# Designing a minibinder against a bacterial Rieske domain-containing protein

The target is a bacterial Rieske domain-containing protein.

Target sequence: MSETWHRVAAAADIPEGRMQGFEIDGRDVVVCNSREGWFALDNVCTHAYARMHEGRLRGCRLICPLHGASFDVRDGSVLGAPATTPLATYPVRVVDGQVEVSLPSPAD

Starting binder: RRYDGLLEELRRYRRRLRGGREFAQNMTSLFQAVTETEPDVSPQDLVEDFEFLLRANAGNPQRARILRQMLRIMRDWFRRNR

Predicted structure:
């Protein structure tokens, strides 16, 4: 097992339709409890410096607070301008009521 | 669709703008995308989303003016179409 899981929050602290930002190993990550389940993505919008957890989550659409760029939380793909670059995504799971996120090892 | 009339009113407002048309385009496109992909979205949810965007853009007077006017258009439309 080469992956590392980081416990970030109790699942009860992030109700459906809500999200929170976490700094994990120096990465800014947003964890979303969407209509289709839990997803984790980069927390910084690819279009402009804005933290995605400060925006809105509508179903599986993650909406940036500044310019309304939007992304599909399921795969990070761009759903709406002005963004053109997807958000990176990370595995997420709920174990014993706790949300855990897996980050890749540094590959530098 | 449920919000097609409102989308037309937002597009009409956008076409009248002399400055900030790109931002208004992005906001109108977001409105369209949310209402087309989320059939259960309520008028209250839509107002809350755009109020949040207004707060995030309050430091930009042109964007704030655009968002306030879009919110006024939305609220007026929701009242007429209960």
């Amino acid at each position: 097992m080469s992956e590392t899981w980081h416990r970030v929050a109790a699942a009860a602290d992030i109700p459906e339709g809500r999200m929170q930002g976490f700094e994990i190993d120096g990465r800014d990550v947003v964890v979303c409890n969407s209509r289709e389940g839990w997803f984790a993505l980069d927390n910084v919008c690819t279009h402009a410096y804005a933290r995605m957890h400060e925006g809105r989550l509508r179903g599986c659409r993650l909406i940036c607070p500044l310019h309304g760029a939007s992304f599909d939380v399921r795969d990070g793909s761009v759903l709406g301008a002005p963004a053109t670059t997807p958000l990176a995504t990370y595995p997420v799971r709920v174990v014993d009521g706790q949300v855990e996120v897996s980050l890749p090892s540094p590959a530098d | 669709r449920r919000y097609d009339g409102l989308l037309e009113e937002l597009r009409r407002y956008r076409r009248r703008l002399r400055g900030g048309r790109e931002f208004a385009q992005n906001m109108t496109s977001l409105f369209q995308a949310v209402t087309e992909t989320e059939p259960d979205v309520s008028p209250q949810d839509l107002v809350e989303d755009f109020e949040f965007l207004l707060r995030a853009n309050a430091g930009n007077p042109q964007r704030a003016r655009i968002l306030r006017q879009m919110l006024r258009i939305m609220r007026d439309w929701f009242r007429r179409n209960r």

All structures and effects described here come from computation, and none has been measured in an experiment.

## Round 1

Problem: What does Phe23Tyr, in helix 2, do to the starting binder?

Solution: It is predicted to strengthen binding and is carried forward. The starting design has no reliable placement on the target, whereas Tyr23 now rests against target His67 and hydrogen-bonds to the backbone of target Leu66. The added hydroxyl plausibly helps locate the ring.

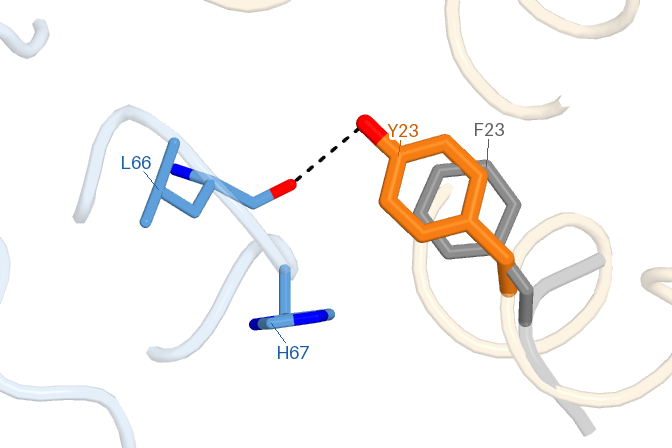
Phe23Tyr, with the old side chain in gray, the new one in orange and target Leu66 and His67 in blue. Only one of the repeated predictions is pictured each time, with dashes for its possible hydrogen bonds; the discussion ignores those that don't recur across predictions.

## Round 2

Problem: How does the binder fare with Glu38Lys in a loop and Leu53Tyr in helix 3?

Solution: It ranks far lower than the best design so far and loses its defined pose. Glu38 had a salt bridge to target Arg35 and touched target Arg58, while Leu53 lay against target Pro65. Charge repulsion or an oversized ring could be responsible, and neither replacement is kept.

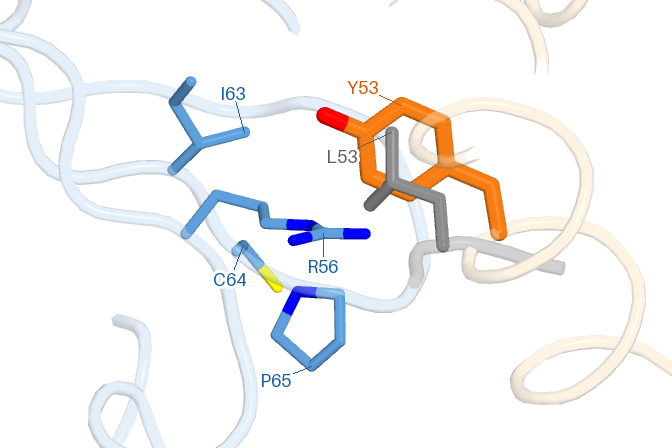
Leu53Tyr beside target Arg56, Ile63, Cys64 and Pro65.

## Round 3

Problem: What follows from Leu30Ile in binder helix 2 with Arg63Ile in helix 4?

Solution: Predicted affinity decreases sharply, and both are dropped. Leu30 had packed against target Ile63, and binder Arg63 had grazed target Leu66 and His67. The variant cannot be placed reliably, so the cause stays open, although isoleucine's branching near the backbone generally suits helices less well.

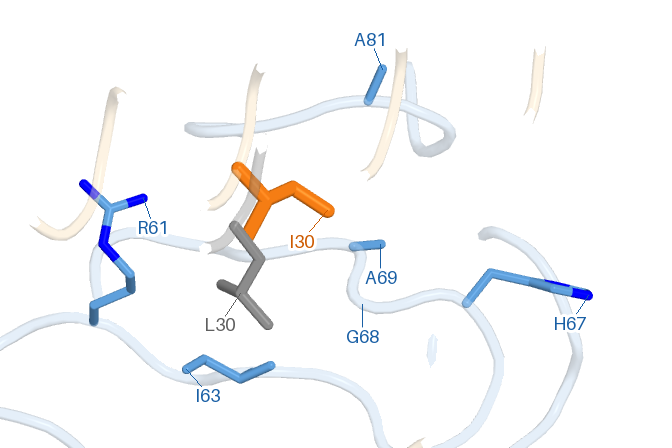
Leu30Ile near target Arg61, Ile63, His67 and Gly68.

## Round 4

Problem: What is the effect of Met27Thr alone, in binder helix 2?

Solution: It is predicted to weaken binding greatly, leaving no convincing pose. Met27 leans on target His67, and short, branched threonine probably cannot reach that ring. Methionine stays.

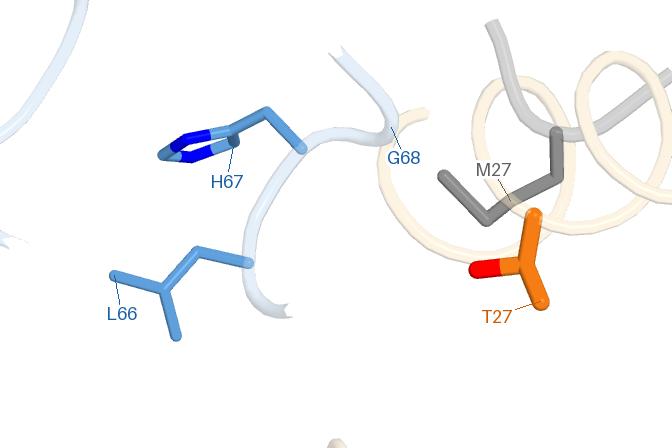
Met27Thr with target Leu66, His67 and Gly68.

## Round 5

Problem: How does the binder respond to Ala33Ser in helix 2 and Glu38Met in the following loop?

Solution: It ranks far lower, with no dependable placement, and the pair is discarded. Ala33 had only brushed target Arg61, while Glu38 engaged target Arg35 and Arg58. As in round 2, the acid at position 38 is lost, which is suggestive, but neither round isolates it.

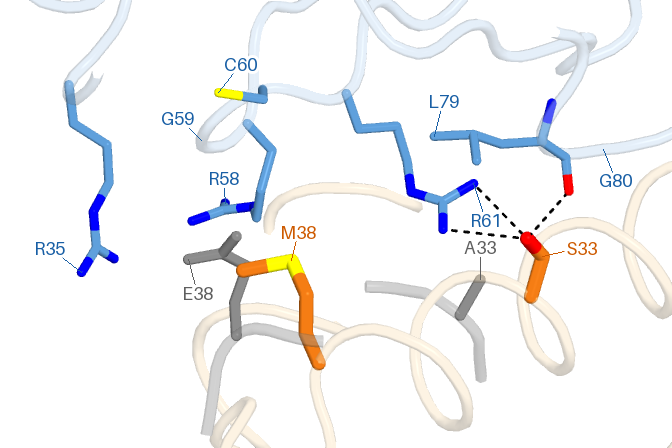
Glu38Met and Ala33Ser with target Arg35, Arg58, Arg61 and Leu79.

## Round 6

Problem: What happens with Asn26Ser and Ser29Asp, both in binder helix 2?

Solution: The pair is predicted to boost binding greatly and joins Tyr23 in the best design so far. Asn26 had skimmed target His67, Ala81 and Pro82, while Ser26 skims only His67. Position 29, previously without a stable partner, now packs against target Ala81.

Elsewhere, binder Leu30 moves from target Ile63 to Gly68, and binder Val34 and Thr37 engage target Arg61 by packing and hydrogen bonding respectively. Binder Glu38 loses its salt bridge to target Arg35, and binder Asp45 its backbone hydrogen bond with target Arg58. The helix seems to settle differently, though neither replacement can take sole credit.

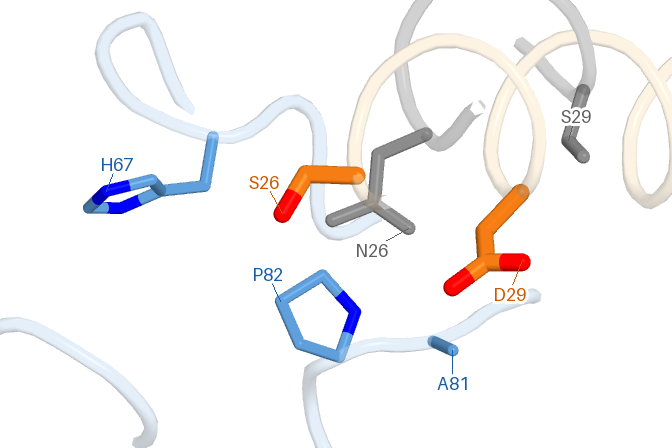
Asn26Ser and Ser29Asp beside target His67, Ala81 and Pro82.

## Round 7

Problem: Where does Glu48Tyr, in binder helix 3, leave the design?

Solution: It ranks lower, so Glu48 remains. Glutamate forms a salt bridge with target Arg56, which tyrosine hardly touches. A neutral ring appears to be a poor substitute for that charge pair.

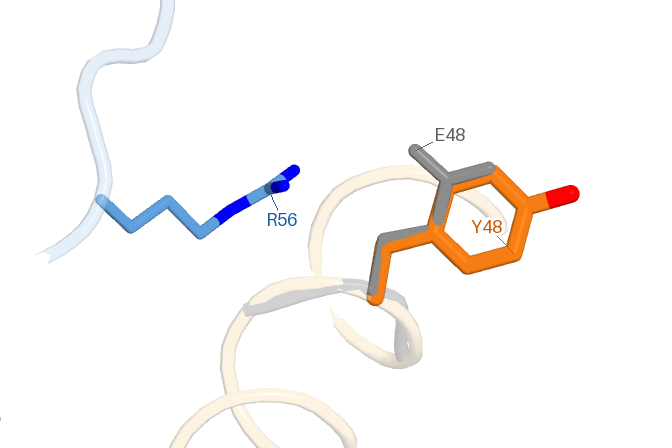
Glu48Tyr next to target Arg56.

## Round 8

Problem: What do Asp29Asn in binder helix 2 and Glu48Asp in helix 3 do together?

Solution: They are predicted to diminish binding severely and are not kept. Asn29 still meets target Ala81, but Asp48 only grazes target Arg56, probably being too short for the salt bridge. Target Ile63 also loses binder Asp49 and gains binder Leu30. Removing the charge at position 29 may contribute too.

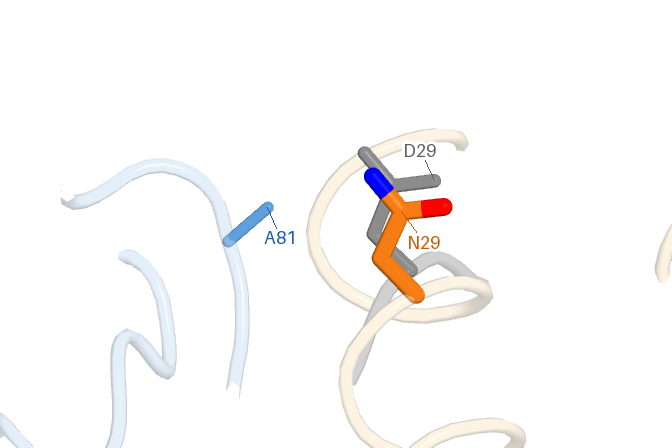
Asp29Asn next to target Ala81.

## Round 9

Problem: How do Ser26Asp in binder helix 2 and Ala56Lys in helix 3 affect the design?

Solution: Predicted affinity is about unchanged, and the best design so far stands. Asp26 packs against target His67 and Pro82, where serine only brushed His67. Lys56 retains alanine's contact with target Pro65 and adds a hydrogen bond to the backbone of target Glu54. Extra contacts need not bring a net gain.

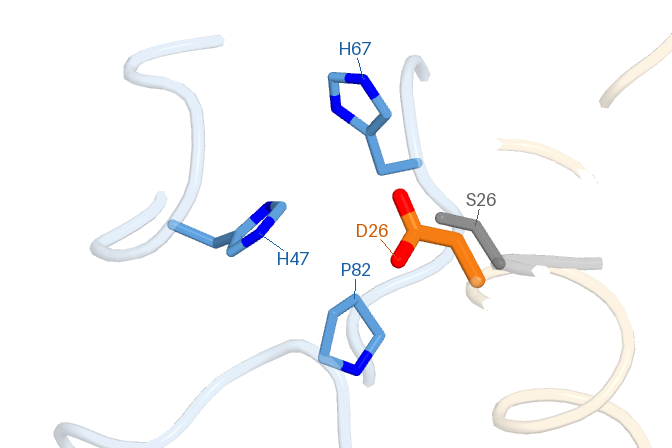
Ser26Asp with target His47, His67 and Pro82.

## Round 10

Problem: What about Ala56Leu alone, in binder helix 3?

Solution: Predicted affinity decreases steeply, and alanine is retained. Ala56 fits against target Pro65, while the leucine variant finds no trustworthy pose. Size alone is an unlikely explanation, since lysine was tolerated in round 9. Branched leucine may be less able to bend away.

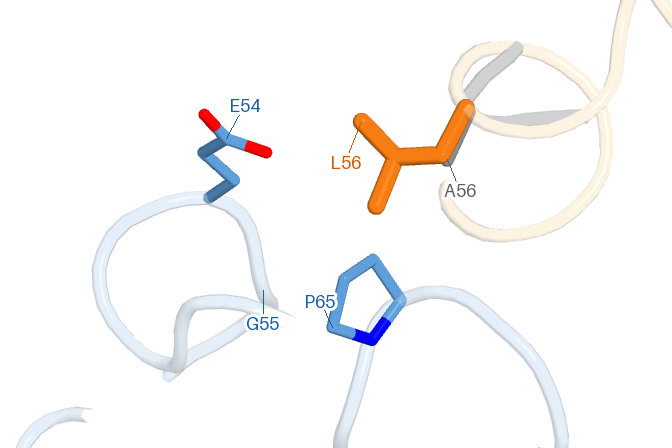
Ala56Leu, laid onto the earlier design's pose, with target Glu54, Gly55 and Pro65.

## Round 11

Problem: What results from Val34Met in binder helix 2 with Leu53Phe in helix 3?

Solution: The design ranks far lower and is set aside. Met34 loses valine's packing against target Arg61, and Phe53 keeps target Pro65 but trades Gly68 for Arg56 and Ile63. Binder Asn57 gains target Leu66, yet binder Asp29 leaves target Ala81 and binder Glu38 loses a salt bridge to target Arg61. Either larger side chain could be displacing the helices.

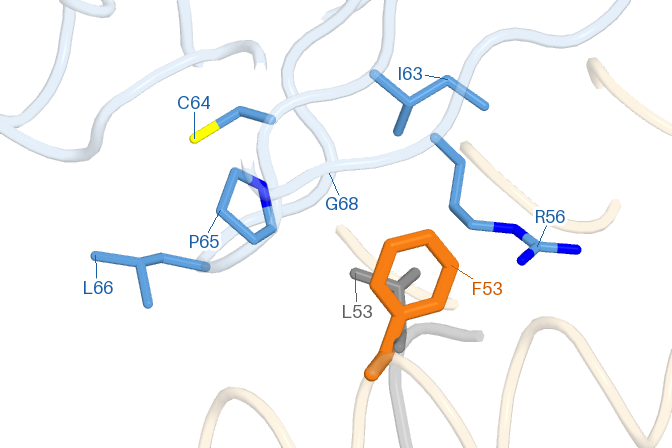
Leu53Phe among target Arg56, Ile63, Pro65 and Gly68.

## Round 12

Problem: How does Asn57Ser, in binder helix 3, fare?

Solution: It is predicted to weaken binding greatly, so Asn57 stays. Asparagine hydrogen-bonds to the backbone of target Pro65, and with serine the binder has no settled placement. Serine is also polar but probably too short to span the gap.

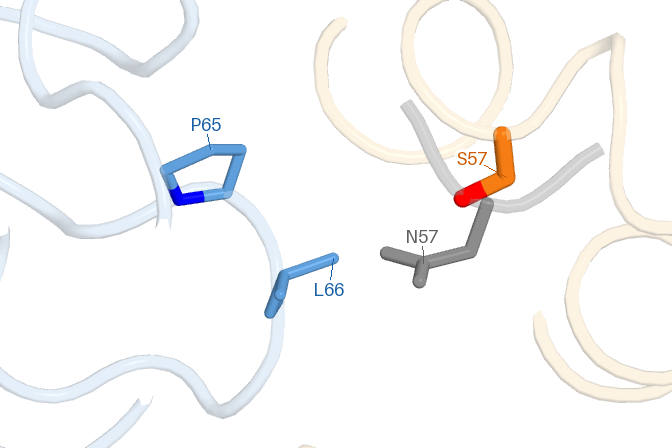
Asn57Ser beside target Pro65 and Leu66.

## Round 13

Problem: What is the outcome of Tyr23Ile in binder helix 2 plus Leu53Gln in helix 3?

Solution: Predicted affinity decreases greatly, and neither is adopted. Ile23 loses tyrosine's hold on target Leu66 and His67. Polar Gln53 only skims target Ile63, Cys64, Pro65 and Gly68, where leucine packed against the last two. Binder Met27 and Asp29 also lose their packing, so the damage appears widespread and cannot be assigned to one replacement.

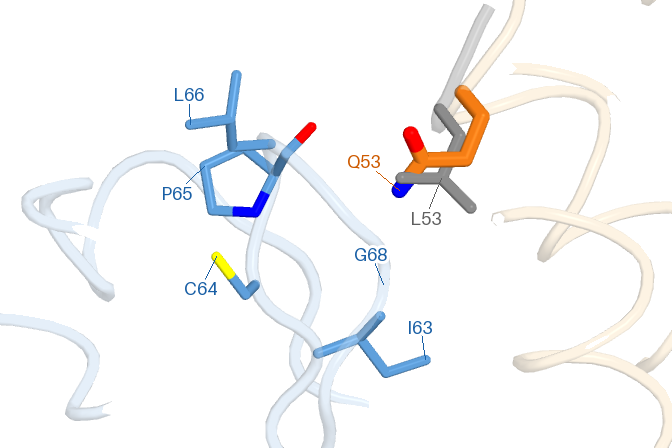
Leu53Gln with target Ile63, Cys64, Pro65 and Gly68.

## Round 14

Problem: What happens when binder helix 2 takes Tyr23Phe and Ser26Asp?

Solution: The design ranks about the same, and Tyr23 and Ser26 remain. Phe23 lacks the hydrogen bond and just grazes target Leu66 and His67, while position 26 exchanges a light touch on target His67 for packing against Pro82. That may offset the loss, or the hydroxyl may matter less than it did in round 1.

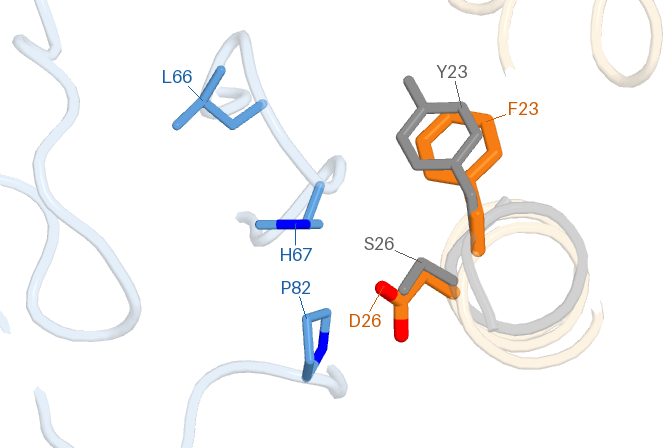
Tyr23Phe and Ser26Asp with target Leu66, His67 and Pro82.

## Round 15

Problem: How do Met27Tyr in binder helix 2 and Glu48Phe in helix 3 perform?

Solution: They are predicted to diminish binding sharply and are dropped. Tyr27 keeps methionine's contact with target His67 and hydrogen-bonds to the backbone of target Leu66, but binder Tyr23 loses its own bond there, and binder Arg63 loses one to target His67. Phe48 gives up the salt bridge to target Arg56. Competition between the tyrosines and the missing charge could both contribute.

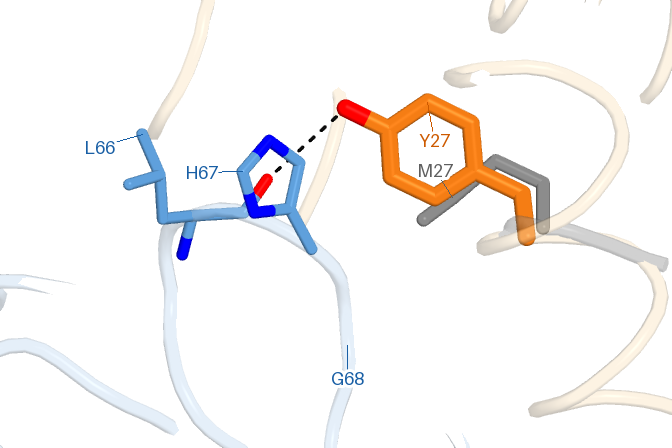
Met27Tyr beside target Leu66, His67 and Gly68.

## Round 16

Problem: What does Ala33Gln do in binder helix 2?

Solution: The variant ranks far lower and is not kept. Alanine lightly touches target Arg61, Leu79 and Gly80, whereas glutamine hydrogen-bonds to Arg61. Binder Glu38 and Asp45 gain salt bridges, but binder Asp29, Leu30 and Val34 lose target Ala81, Gly68 and Arg61 respectively. The longer side chain probably pushes helix 2 out of position.

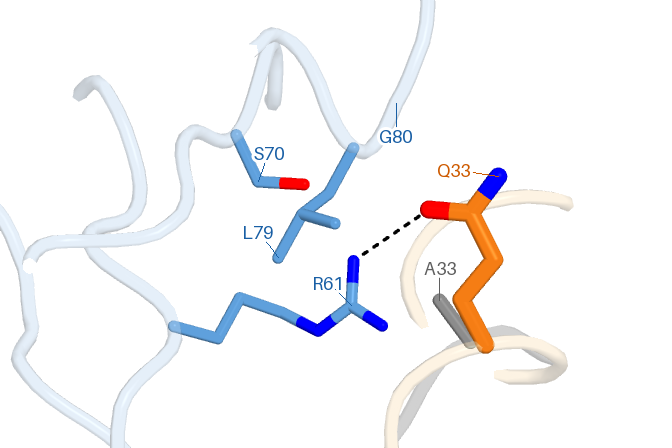
Ala33Gln, with the old binder laid onto the new pose, near target Arg61, Ser70, Leu79 and Gly80.

## Round 17

Problem: What comes of Ala33Val in binder helix 2 with Leu53Pro in helix 3?

Solution: The pair is predicted to weaken binding greatly and is discarded. Val33 packs more fully against target Gly80 than alanine does, but Pro53 loses target Gly68 and scarcely reaches Pro65. Binder Asp29 also leaves target Ala81. Proline tends to disrupt helices, making it a likely but unproven cause.

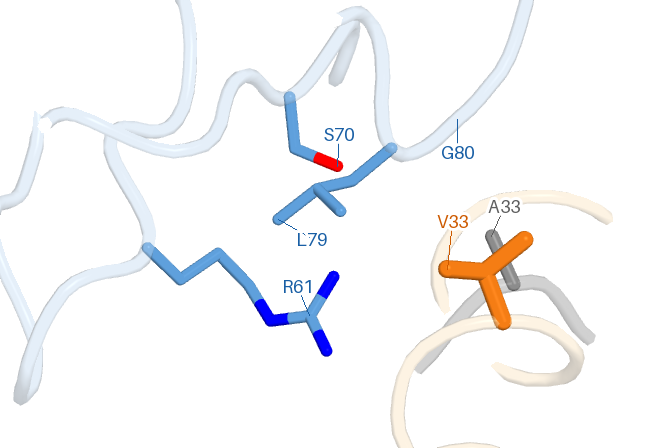
Ala33Val with target Arg61, Ser70, Leu79 and Gly80.

## Round 18

Problem: How does Val41Gln, in the binder loop before helix 3, affect the design?

Solution: Predicted affinity decreases sharply, the pose becomes uncertain, and valine stays. Val41 makes only glancing contact with target Arg58, so the contacts do not explain this result.

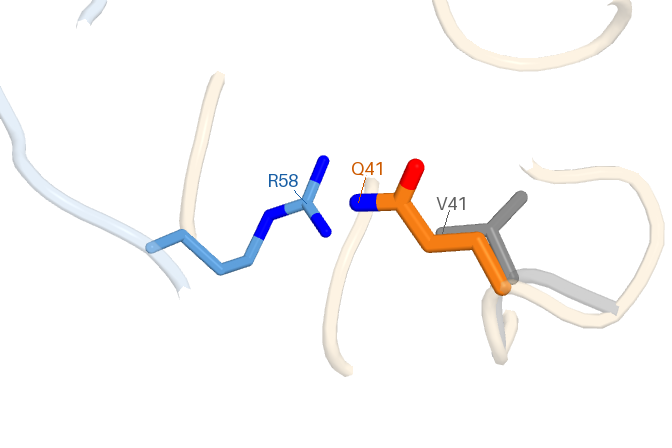
Val41Gln, laid onto the earlier design's pose, beside target Arg58.

## Round 19

Problem: What do Ala33Ser in binder helix 2 and Leu53Met in helix 3 do together?

Solution: They are predicted to strengthen binding, and both are kept. Where alanine merely brushed the surface, Ser33 hydrogen-bonds to target Arg61 through both backbone and side chain, and also to the backbone of target Leu79. Met53 preserves leucine's packing against target Pro65 and Gly68, and binder Leu30 regains target Ile63.

Serine seems to supply polarity without glutamine's bulk, though its share of the gain is not isolated. Its poor result in round 5 came with Glu38Met and an earlier design.

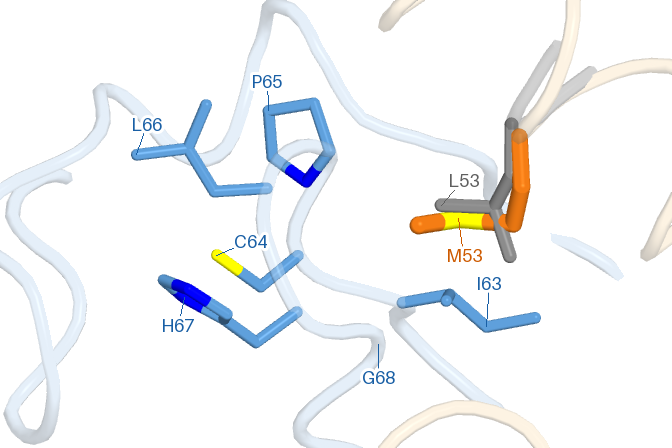
Leu53Met among target Ile63, Cys64, Pro65 and Gly68.

## What the target wants from a binder

The best design overall comes from round 19 and ranks far higher than the start. It carries Phe23Tyr, Asn26Ser, Ser29Asp, Ala33Ser and Leu53Met.

Final binder: RRYDGLLEELRRYRRRLRGGREYAQSMTDLFQSVTETEPDVSPQDLVEDFEFMLRANAGNPQRARILRQMLRIMRDWFRRNR

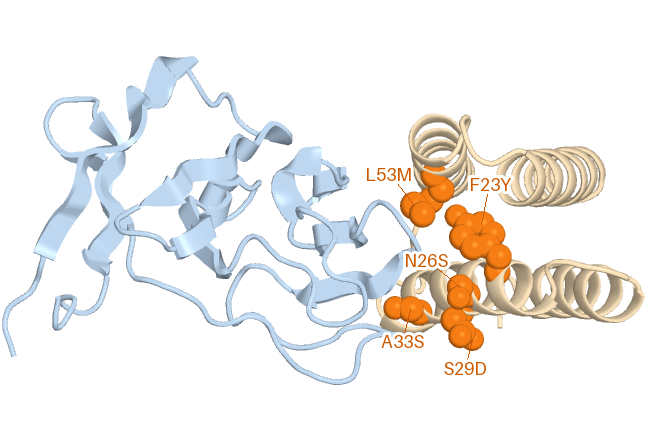
The final complex, with the target in pale blue, the binder in pale orange and side chains that differ from the start as orange spheres.

The predictions favor close packing around the target stretch from Ile63 to Gly68. Binder Tyr23 and Met27 cover target His67, binder Leu30 meets target Ile63 and Gly68, and binder Phe52, Met53 and Ala56 surround target Pro65. Leucine or methionine suits position 53. Binder Tyr23 and Asn57 hydrogen-bond to the target backbone, and binder Arg63 to target His67.

They also favor acids facing the target's arginines: binder Glu38 with target Arg58 and Arg61, binder Glu48 with target Arg56, and binder Asp49 with target Arg56 and Arg58. Compact side chains suit the adjoining part of helix 2, with Asp29 against target Ala81, and Ser33, Val34 and Thr37 around target Arg61.

Single replacements argue against shortening binder Met27 or Asn57, and against glutamine at 33 or 41, tyrosine at 48 and leucine at 56. Paired replacements caution, less conclusively, against removing the acid at 38 or putting an aromatic residue, glutamine or proline at 53. Overall, the predictions favor new contacts that leave the existing packing and salt bridges in place.